Student: The target is a bacterial nucleoside deaminase, with this sequence: MRDAPPPCASRAPRDPSDPRELRGLRELREPVTDTRPSDIDLALLREAIALSQDARGRGRHPFAALVADRDGRVVSRKGNNSMPPGGDPTQHAELAAAADSVAHLGPAELAGATLYTSAEPCAMCTGAIYWCGIGRIVYALSETRLLELTGDDPQNPTFALPCREVIAHGQRRIEVLGPLLEDEAAAAHVGFWTRRSDASPA

The starting binder is a nanobody, with this sequence: QVQLVESGGGLVQVGGSLRLSCVVSGSISRIVSMGWYRQAPGKRREMVADIYSTGLTLYAGSVKGRFTISRDNAKKTSYLQMNNVKPEDTGVYYCRLGSFDDYWGQGTQVTVSS

Modelled complex:
Amino acid sequence: MRDAPPPCASRAPRDPSDPRELRGLRELREPVTDTRPSDIDLALLREAIALSQDARGRGRHPFAALVADRDGRVVSRKGNNSMPPGGDPTQHAELAAAADSVAHLGPAELAGATLYTSAEPCAMCTGAIYWCGIGRIVYALSETRLLELTGDDPQNPTFALPCREVIAHGQRRIEVLGPLLEDEAAAAHVGFWTRRSDASPA
Amino acid sequence: QVQLVESGGGLVQVGGSLRLSCVVSGSISRIVSMGWYRQAPGKRREMVADIYSTGLTLYAGSVKGRFTISRDNAKKTSYLQMNNVKPEDTGVYYCRLGSFDDYWGQGTQVTVSS
């Protein structure tokens, strides 16, 4: 029997089990409900957005994430460090914040924690959030809208695989809220990314 | 360099009031959050209050209703108004500035006497 985080409007369950055992679907992923962000969610998401602007000011990709416990106390803040100097390609903001939070929170606390991120996490970062045991994701700028801003920039070769779909194939529930505050989040990306046509005159 | 300078600490009687200030100086491009932490003798440093760039605040349960945090973004200053203080509020109070790194002040002593 599976659990699945549904897409926003639907789900695509697979079930090899006996049909009669599915009448009350054990631990069924519910259809997306209208869950409104709390004041704390919006404040912390704006903090992540502000950090993404700071990352750009330091010459890094304009991404940032933070992890807060169930009471809203922030235990980790990280930016993107995927490029030289001092970085490696896996050091995305969400991965770094999730990994760091494990040093500060035990498993029960992580299950109640929320990761706030300036942009929708990619498949790698979603996997990191999953393995760290974090129970909730709140993201600002959608991957779709980010792609419109980055175009074909070789420094951002996205998977085009939504975090909700990654989670749907997992064995535990992760709540996802977003996109939110997209115009605010997009501001850090305006004029940052370079198209290949702009970079290769010839 | 970023420096945080706390002021306003000292001796206060039980039930009294005290106002702490923290001024940020030096080159920092963005202040996203400010907070106050405290450390009593023999205890770990604990969060007292945080204030986000939107003005939203969080408080430790032990101080909610008695303490108020505020910030003046133009002056790069945070304030902690401590009312109805208790002996348990005694400790060193540290200002914190939240960016990708945490920046801490040197601390200011608050002593609550009966």

Where do they meet?

Tutor: The nanobody lies along a target helix that includes Ala43, Glu47, Leu51 and Asp54, and reaches a neighbouring strand carrying Arg77. Every structure and binding effect here is computed by a model, not measured. Residues are numbered sequentially along each chain, without an antibody numbering scheme.

Student: The first round swaps Gly98Lys in the binder's CDR3 loop. Does it outperform the starting design at binding?

Tutor: No, it is predicted to do far worse. Gly98 only grazes the target's Arg77, and with lysine the model finds no reliable placement for the binder. Putting one positive charge beside another is a plausible cause.

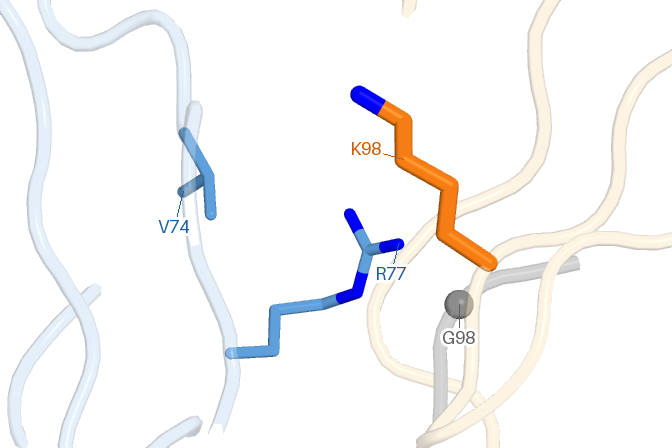
Gly98Lys near target Val74 and Arg77, with the old side chain gray, the new one orange and target residues blue. These views use one predicted model apiece and draw its polar contacts as dashes; the text goes by what most predictions agree on, which may be fewer bonds.

Student: Is Arg30Ser, in CDR1, likely to hurt the interaction?

Tutor: Yes, it is expected to hurt. Arg30 rests against Ala50, Gln53 and Asp54 on the target helix. Serine may be too short to cover that surface, though its own contacts are uncertain.

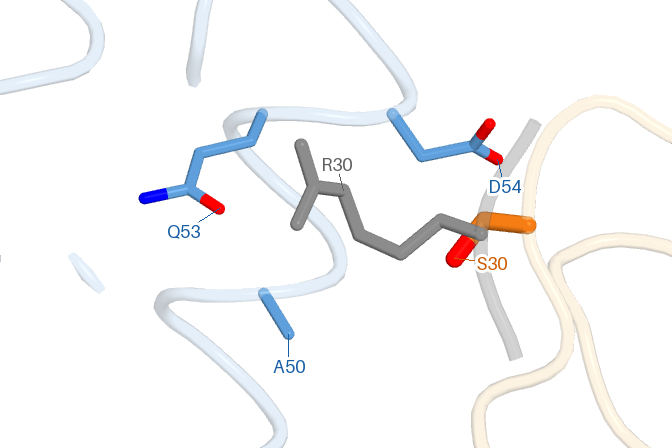
Arg30Ser beside target Ala50, Gln53 and Asp54.

Student: Would you rate Tyr52Asn, in CDR2, as positive, negative or null for affinity?

Tutor: Strongly negative, by the prediction. Tyr52 lies against the target's Ala43, Leu44 and Glu47 and hydrogen-bonds to the backbone of its Gly72. The variant has no dependable bound structure, but small, polar asparagine is probably a poor cover for that partly hydrophobic patch.

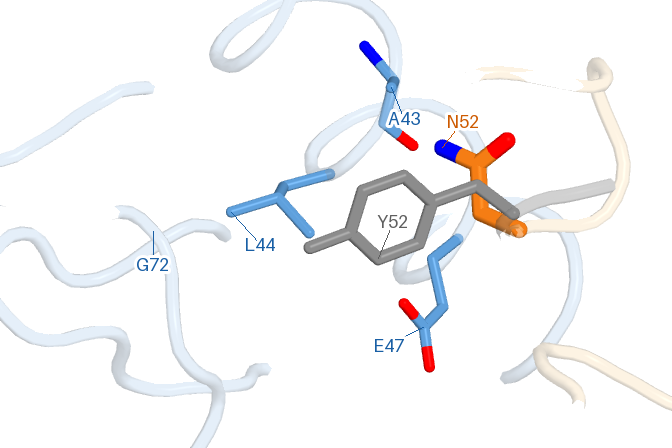
Tyr52Asn laid onto the earlier design's pose, with target Ala43, Leu44, Glu47 and Gly72.

Student: With Phe100Arg in CDR3, is binding tightened or loosened?

Tutor: Greatly loosened, in the model. Phe100 sits between helix and strand, touching the target's Leu51, Asp54, Ala55, Ala64, Lys78 and Gly79. Arginine gives no convincing complex, perhaps because burying a charge in this largely nonpolar pocket is costly.

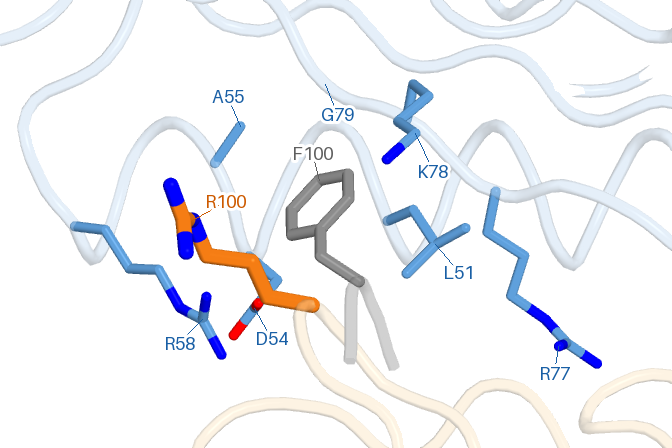
Phe100Arg laid onto the earlier design's pose, among target Leu51, Asp54, Ala55, Lys78 and Gly79.

Student: Is binding enhanced by Arg30Met in CDR1 together with Leu56Ile and Leu58Phe in CDR2?

Tutor: No, predicted binding is diminished, so the starting design stays. The swaps alter Arg30 on the helix, Leu56 against target Asp39 and Ala43, and Leu58 against target Ile40 and Gly72. The new contacts are unclear, and no single swap can be blamed.

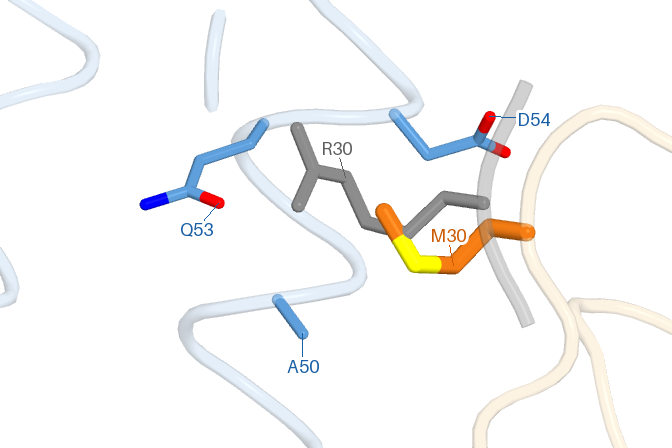
Arg30Met beside target Ala50, Gln53 and Asp54.

Student: Would a variant with Ile31Ala, Leu56Phe and Gly98Trp, one swap in each CDR, bind less well than the best design so far?

Tutor: No, it is predicted to bind better, and all three swaps carry forward. Ala31 nestles against target Ala50 and Leu51, where Ile31 had no stable contact. Phe56 keeps target Ala43 and trades Asp39 for Ile40. Trp98 lies against target Arg77, which glycine hardly reached, and an aromatic face generally suits arginine's flat, charged end. That suggests lysine's trouble here was more charge than size.

Elsewhere, binder Ser53 gains hydrogen bonds to target Glu47, and binder Leu58 meets target Arg73. The binder's Val32 loses touch with Glu47, and its Asp102 loses a salt bridge to Arg77. The credit belongs to the swaps as a set.

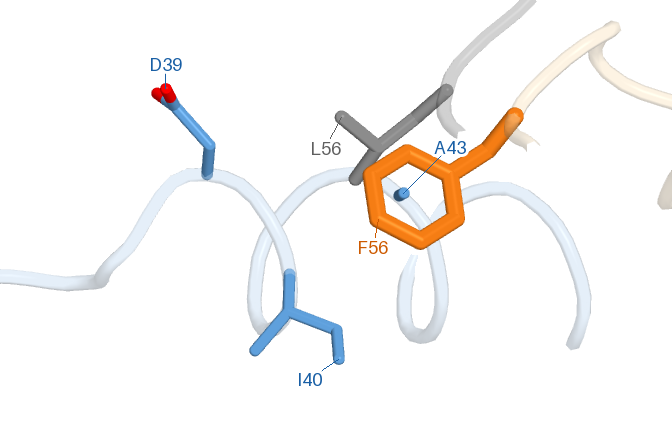
Leu56Phe beside target Asp39, Ile40 and Ala43.

Student: Does adding Tyr52Val, Phe56Leu and Phe100Tyr outperform that design?

Tutor: No, it is computed to underperform badly, with no trustworthy placement. Valine could lose Tyr52's reach to target Leu44, Glu47 and Val74, and leucine removes the ring from target Ile40 and Ala43. Tyrosine adds a hydroxyl where Phe100 fills the pocket. Any of these might be responsible.

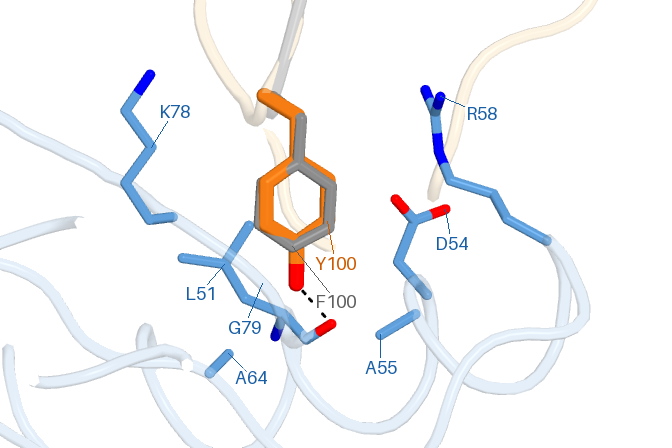
Phe100Tyr among target Leu51, Asp54, Ala55, Arg58, Ala64, Lys78 and Gly79.

Student: Are Ser29Asn in CDR1, plus Phe100Tyr and Asp101Gln in CDR3, likely to hurt?

Tutor: Yes, the predicted harm is large, and the bound arrangement becomes uncertain. Before the swaps, Ser29 hydrogen-bonds to target Asp54 and Asp101 forms a salt bridge with target Arg58. Phe100Tyr appears in both this setback and the previous one, so the pocket may dislike a hydroxyl, but neither round isolates it.

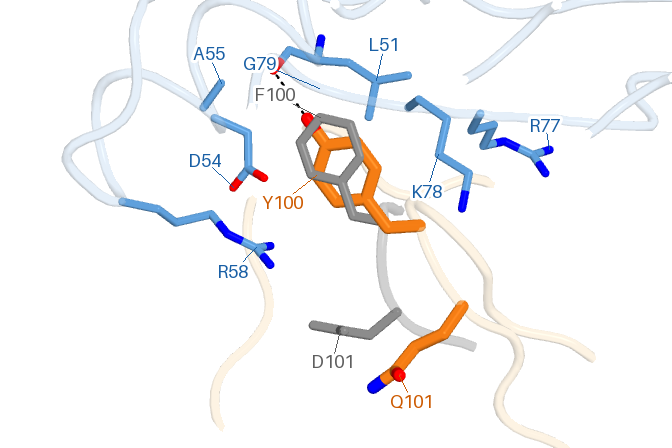
Phe100Tyr and Asp101Gln near target Leu51, Asp54, Ala55, Arg58 and Lys78.

Student: How does Ser99Thr, in CDR3, rate for affinity?

Tutor: Most likely null, the model says, so it isn't kept. Ser99 only brushes target Leu51, Asp54, Arg58 and Arg77. Threonine hydrogen-bonds to Arg58 and makes a backbone hydrogen bond with Arg77, while binder Phe100 loses contact with Arg58. The changes may cancel, and exposed hydrogen bonds often add little because water competes for them.

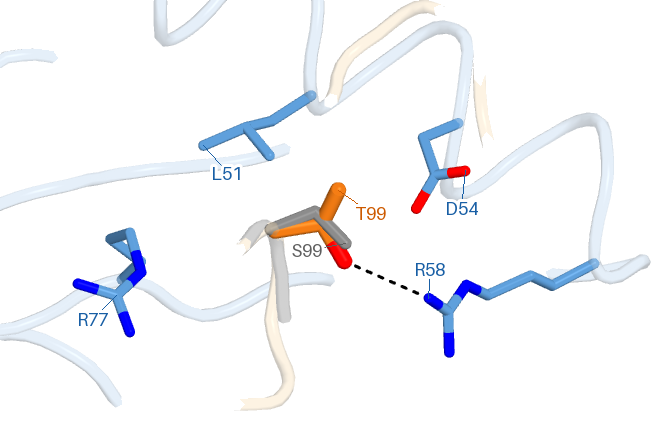
Ser99Thr near target Leu51, Asp54, Arg58 and Arg77.

Student: Does Ala31Ser, in CDR1, tighten or loosen binding?

Tutor: Seemingly neither, as predicted, and alanine stays. Ala31 touches target Ala50 and Leu51, while serine keeps only Ala50. Either small side chain appears acceptable.

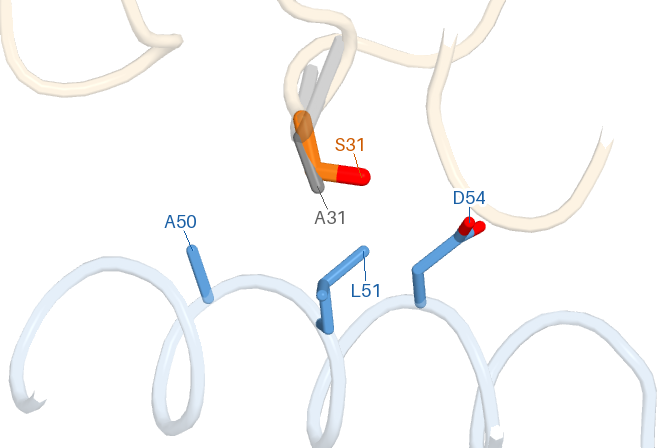
Ala31Ser beside target Ala50, Leu51 and Asp54.

Student: Is binding enhanced by Val32Ser in CDR1 with Thr54Ile and Leu58Ile in CDR2?

Tutor: Yes, modelled binding is greatly enhanced, making this the best design so far. Ile54 keeps threonine's contact with target Arg46 and adds Ala43, plausibly giving the helix more hydrophobic cover. Ile58 touches target Gly72 as well as the Arg73 that leucine reached. Binder position 32 has no lasting contact before or after.

Meanwhile, binder Trp98 spreads onto Val74, Val75 and Ser76 of the target, and binder Ser33 loses a hydrogen bond to target Glu47. Broader packing may explain the gain, but the swaps' shares can't be separated.

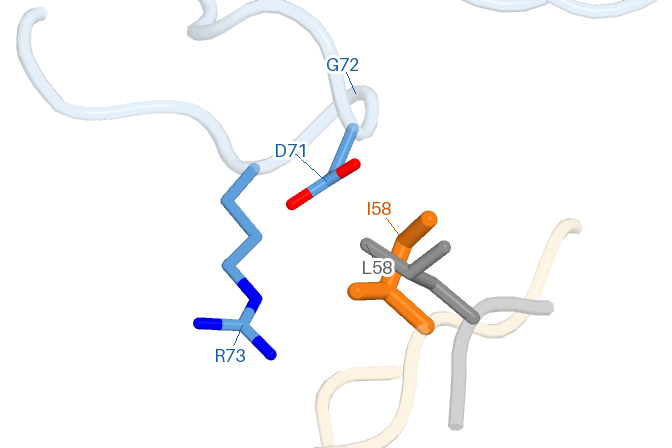
Leu58Ile beside target Asp71, Gly72 and Arg73.

Student: Would Ser33Asp, in CDR1, bind less well than that?

Tutor: Yes, it is expected to bind far less well. Ser33 hydrogen-bonds to target Arg77, so aspartate might seem to offer a salt bridge, yet no credible complex emerges. The target's Glu47 is also close and may repel it, or the larger group may not fit.

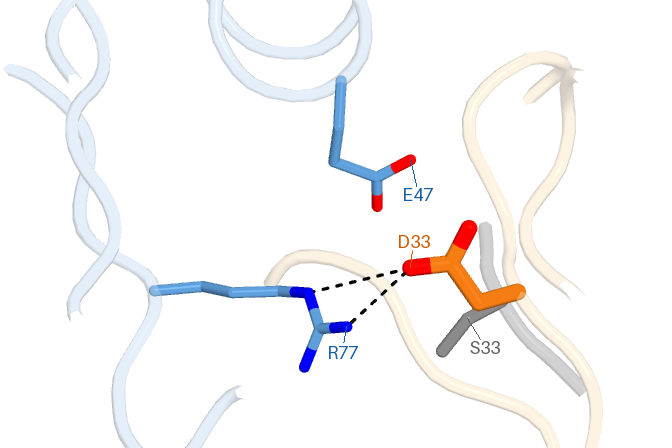
Ser33Asp with target Glu47 and Arg77.

Student: Does Tyr52Leu, in CDR2, outperform the best design so far?

Tutor: Yes, by a wide predicted margin, and it carries forward. Leu52 keeps target Leu44 and Glu47 and picks up Ala43, giving up tyrosine's packing against target Val74 and its hydrogen bonds to the Gly72 and Val74 backbone. Binder Phe56 gains target Asp39, while binder Ile58 loses target Arg73. Set beside asparagine's result, this suggests that hydrophobic fit against the helix matters more here than hydrogen bonding.

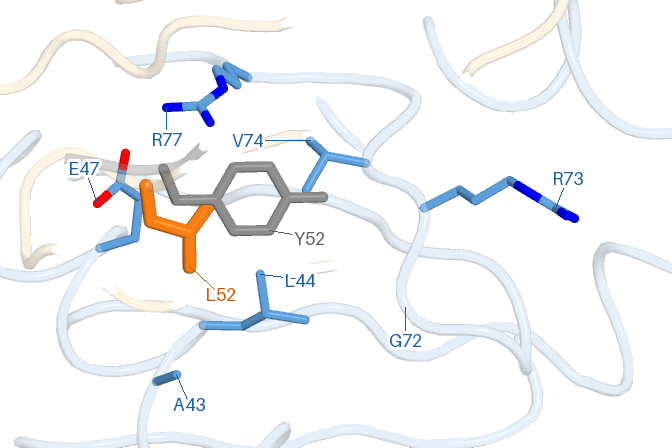
Tyr52Leu among target Ala43, Leu44, Glu47, Gly72 and Val74.

Student: Is combining Ala31Met, Leu52Val and Ser99Lys likely to hurt?

Tutor: Yes, severely, according to the model, which can't settle on a placement. Methionine may crowd target Ala50 and Leu51 where alanine fits, and valine may fall short of Leu52's patch. Lysine replaces a lightly touching serine with a positive charge near target Arg58 and Arg77. Which matters most is unresolved.

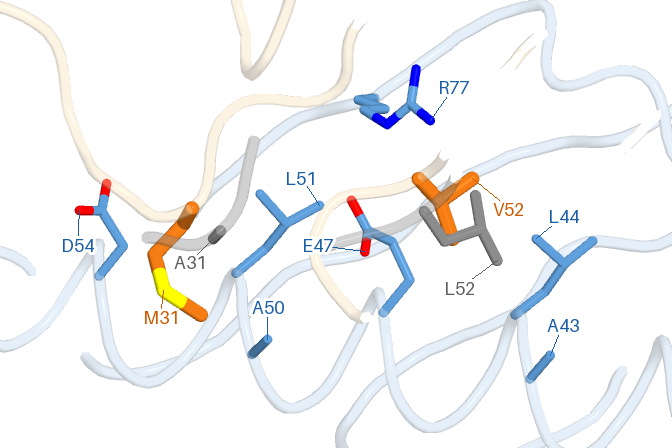
Ala31Met and Leu52Val with target Ala43, Leu44, Glu47, Ala50 and Leu51.

Student: Rate Ser33Thr in CDR1 with Asp50Ser and Leu52Ile in CDR2: positive, negative or null?

Tutor: Strongly negative for predicted affinity. Binder Ser33 hydrogen-bonds to target Arg77, which binder Asp50 just skims, and Leu52 covers target Ala43, Leu44 and Glu47. Threonine and isoleucine branch next to the backbone and might fit poorly, while losing Asp50 removes a negative charge near Arg77. Without a reliable structure, these remain guesses.

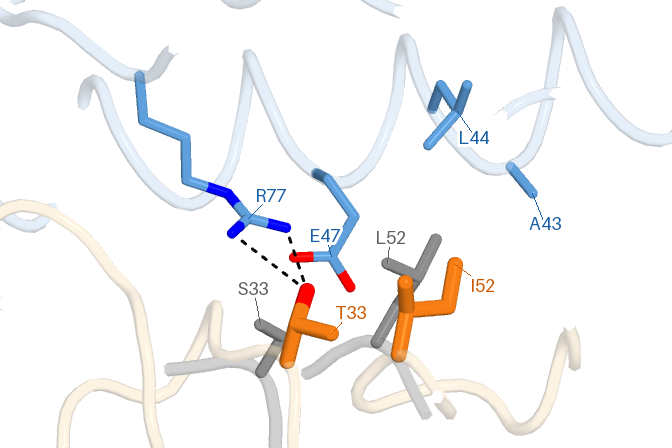
Leu52Ile and Ser33Thr with target Ala43, Leu44, Glu47 and Arg77.

Student: With Asp101Asn in CDR3, is binding tightened or loosened?

Tutor: Neither, by the look of the prediction, so aspartate stays. Its salt bridge to target Arg58 becomes a hydrogen bond, which suggests a neutral polar partner is enough.

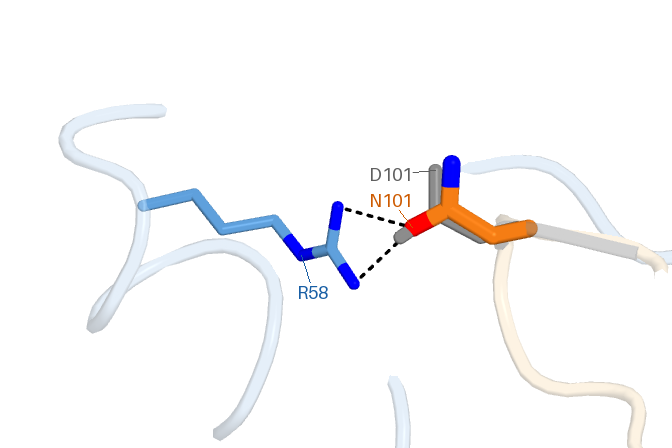
Asp101Asn beside target Arg58.

Student: Which design comes out best overall?

Tutor: The one carrying Ile31Ala, Val32Ser, Tyr52Leu, Thr54Ile, Leu56Phe, Leu58Ile and Gly98Trp. It is predicted to bind far better than the start, with a confidently modelled interface. Its sequence is: QVQLVESGGGLVQVGGSLRLSCVVSGSISRASSMGWYRQAPGKRREMVADILSIGFTIYAGSVKGRFTISRDNAKKTSYLQMNNVKPEDTGVYYCRLWSFDDYWGQGTQVTVSS

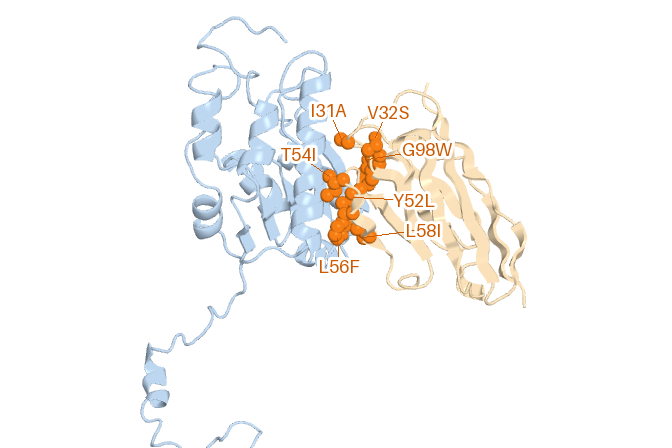
The whole final complex, with the target pale blue, the binder pale orange and the side chains that differ from the start as orange spheres.

Student: So what does this target want from a binder?

Tutor: The predictions favor hydrophobic cover along the helix and the strand beside it. On the binder, the clearest cases are Phe100 in the pocket between them and Leu52 against target Ala43, Leu44 and Glu47. Trp98 along the strand, a small residue at 31, and Ile54, Phe56 and Ile58 in CDR2 are favored too, though their gains come only in groups.

Polar contacts complete the modelled interface: binder Ser29, Ser33 and Ser53 hydrogen-bond to target Asp54, Arg77 and Glu47 respectively, and either aspartate or asparagine at binder position 101 serves target Arg58.

The predictions argue against lysine at 98, arginine at 100, aspartate at 33, asparagine at 52 and, at least in the starting design, serine at 30. More tentatively, since these appear only alongside other swaps, they disfavor tyrosine at 100 and valine or isoleucine at 52.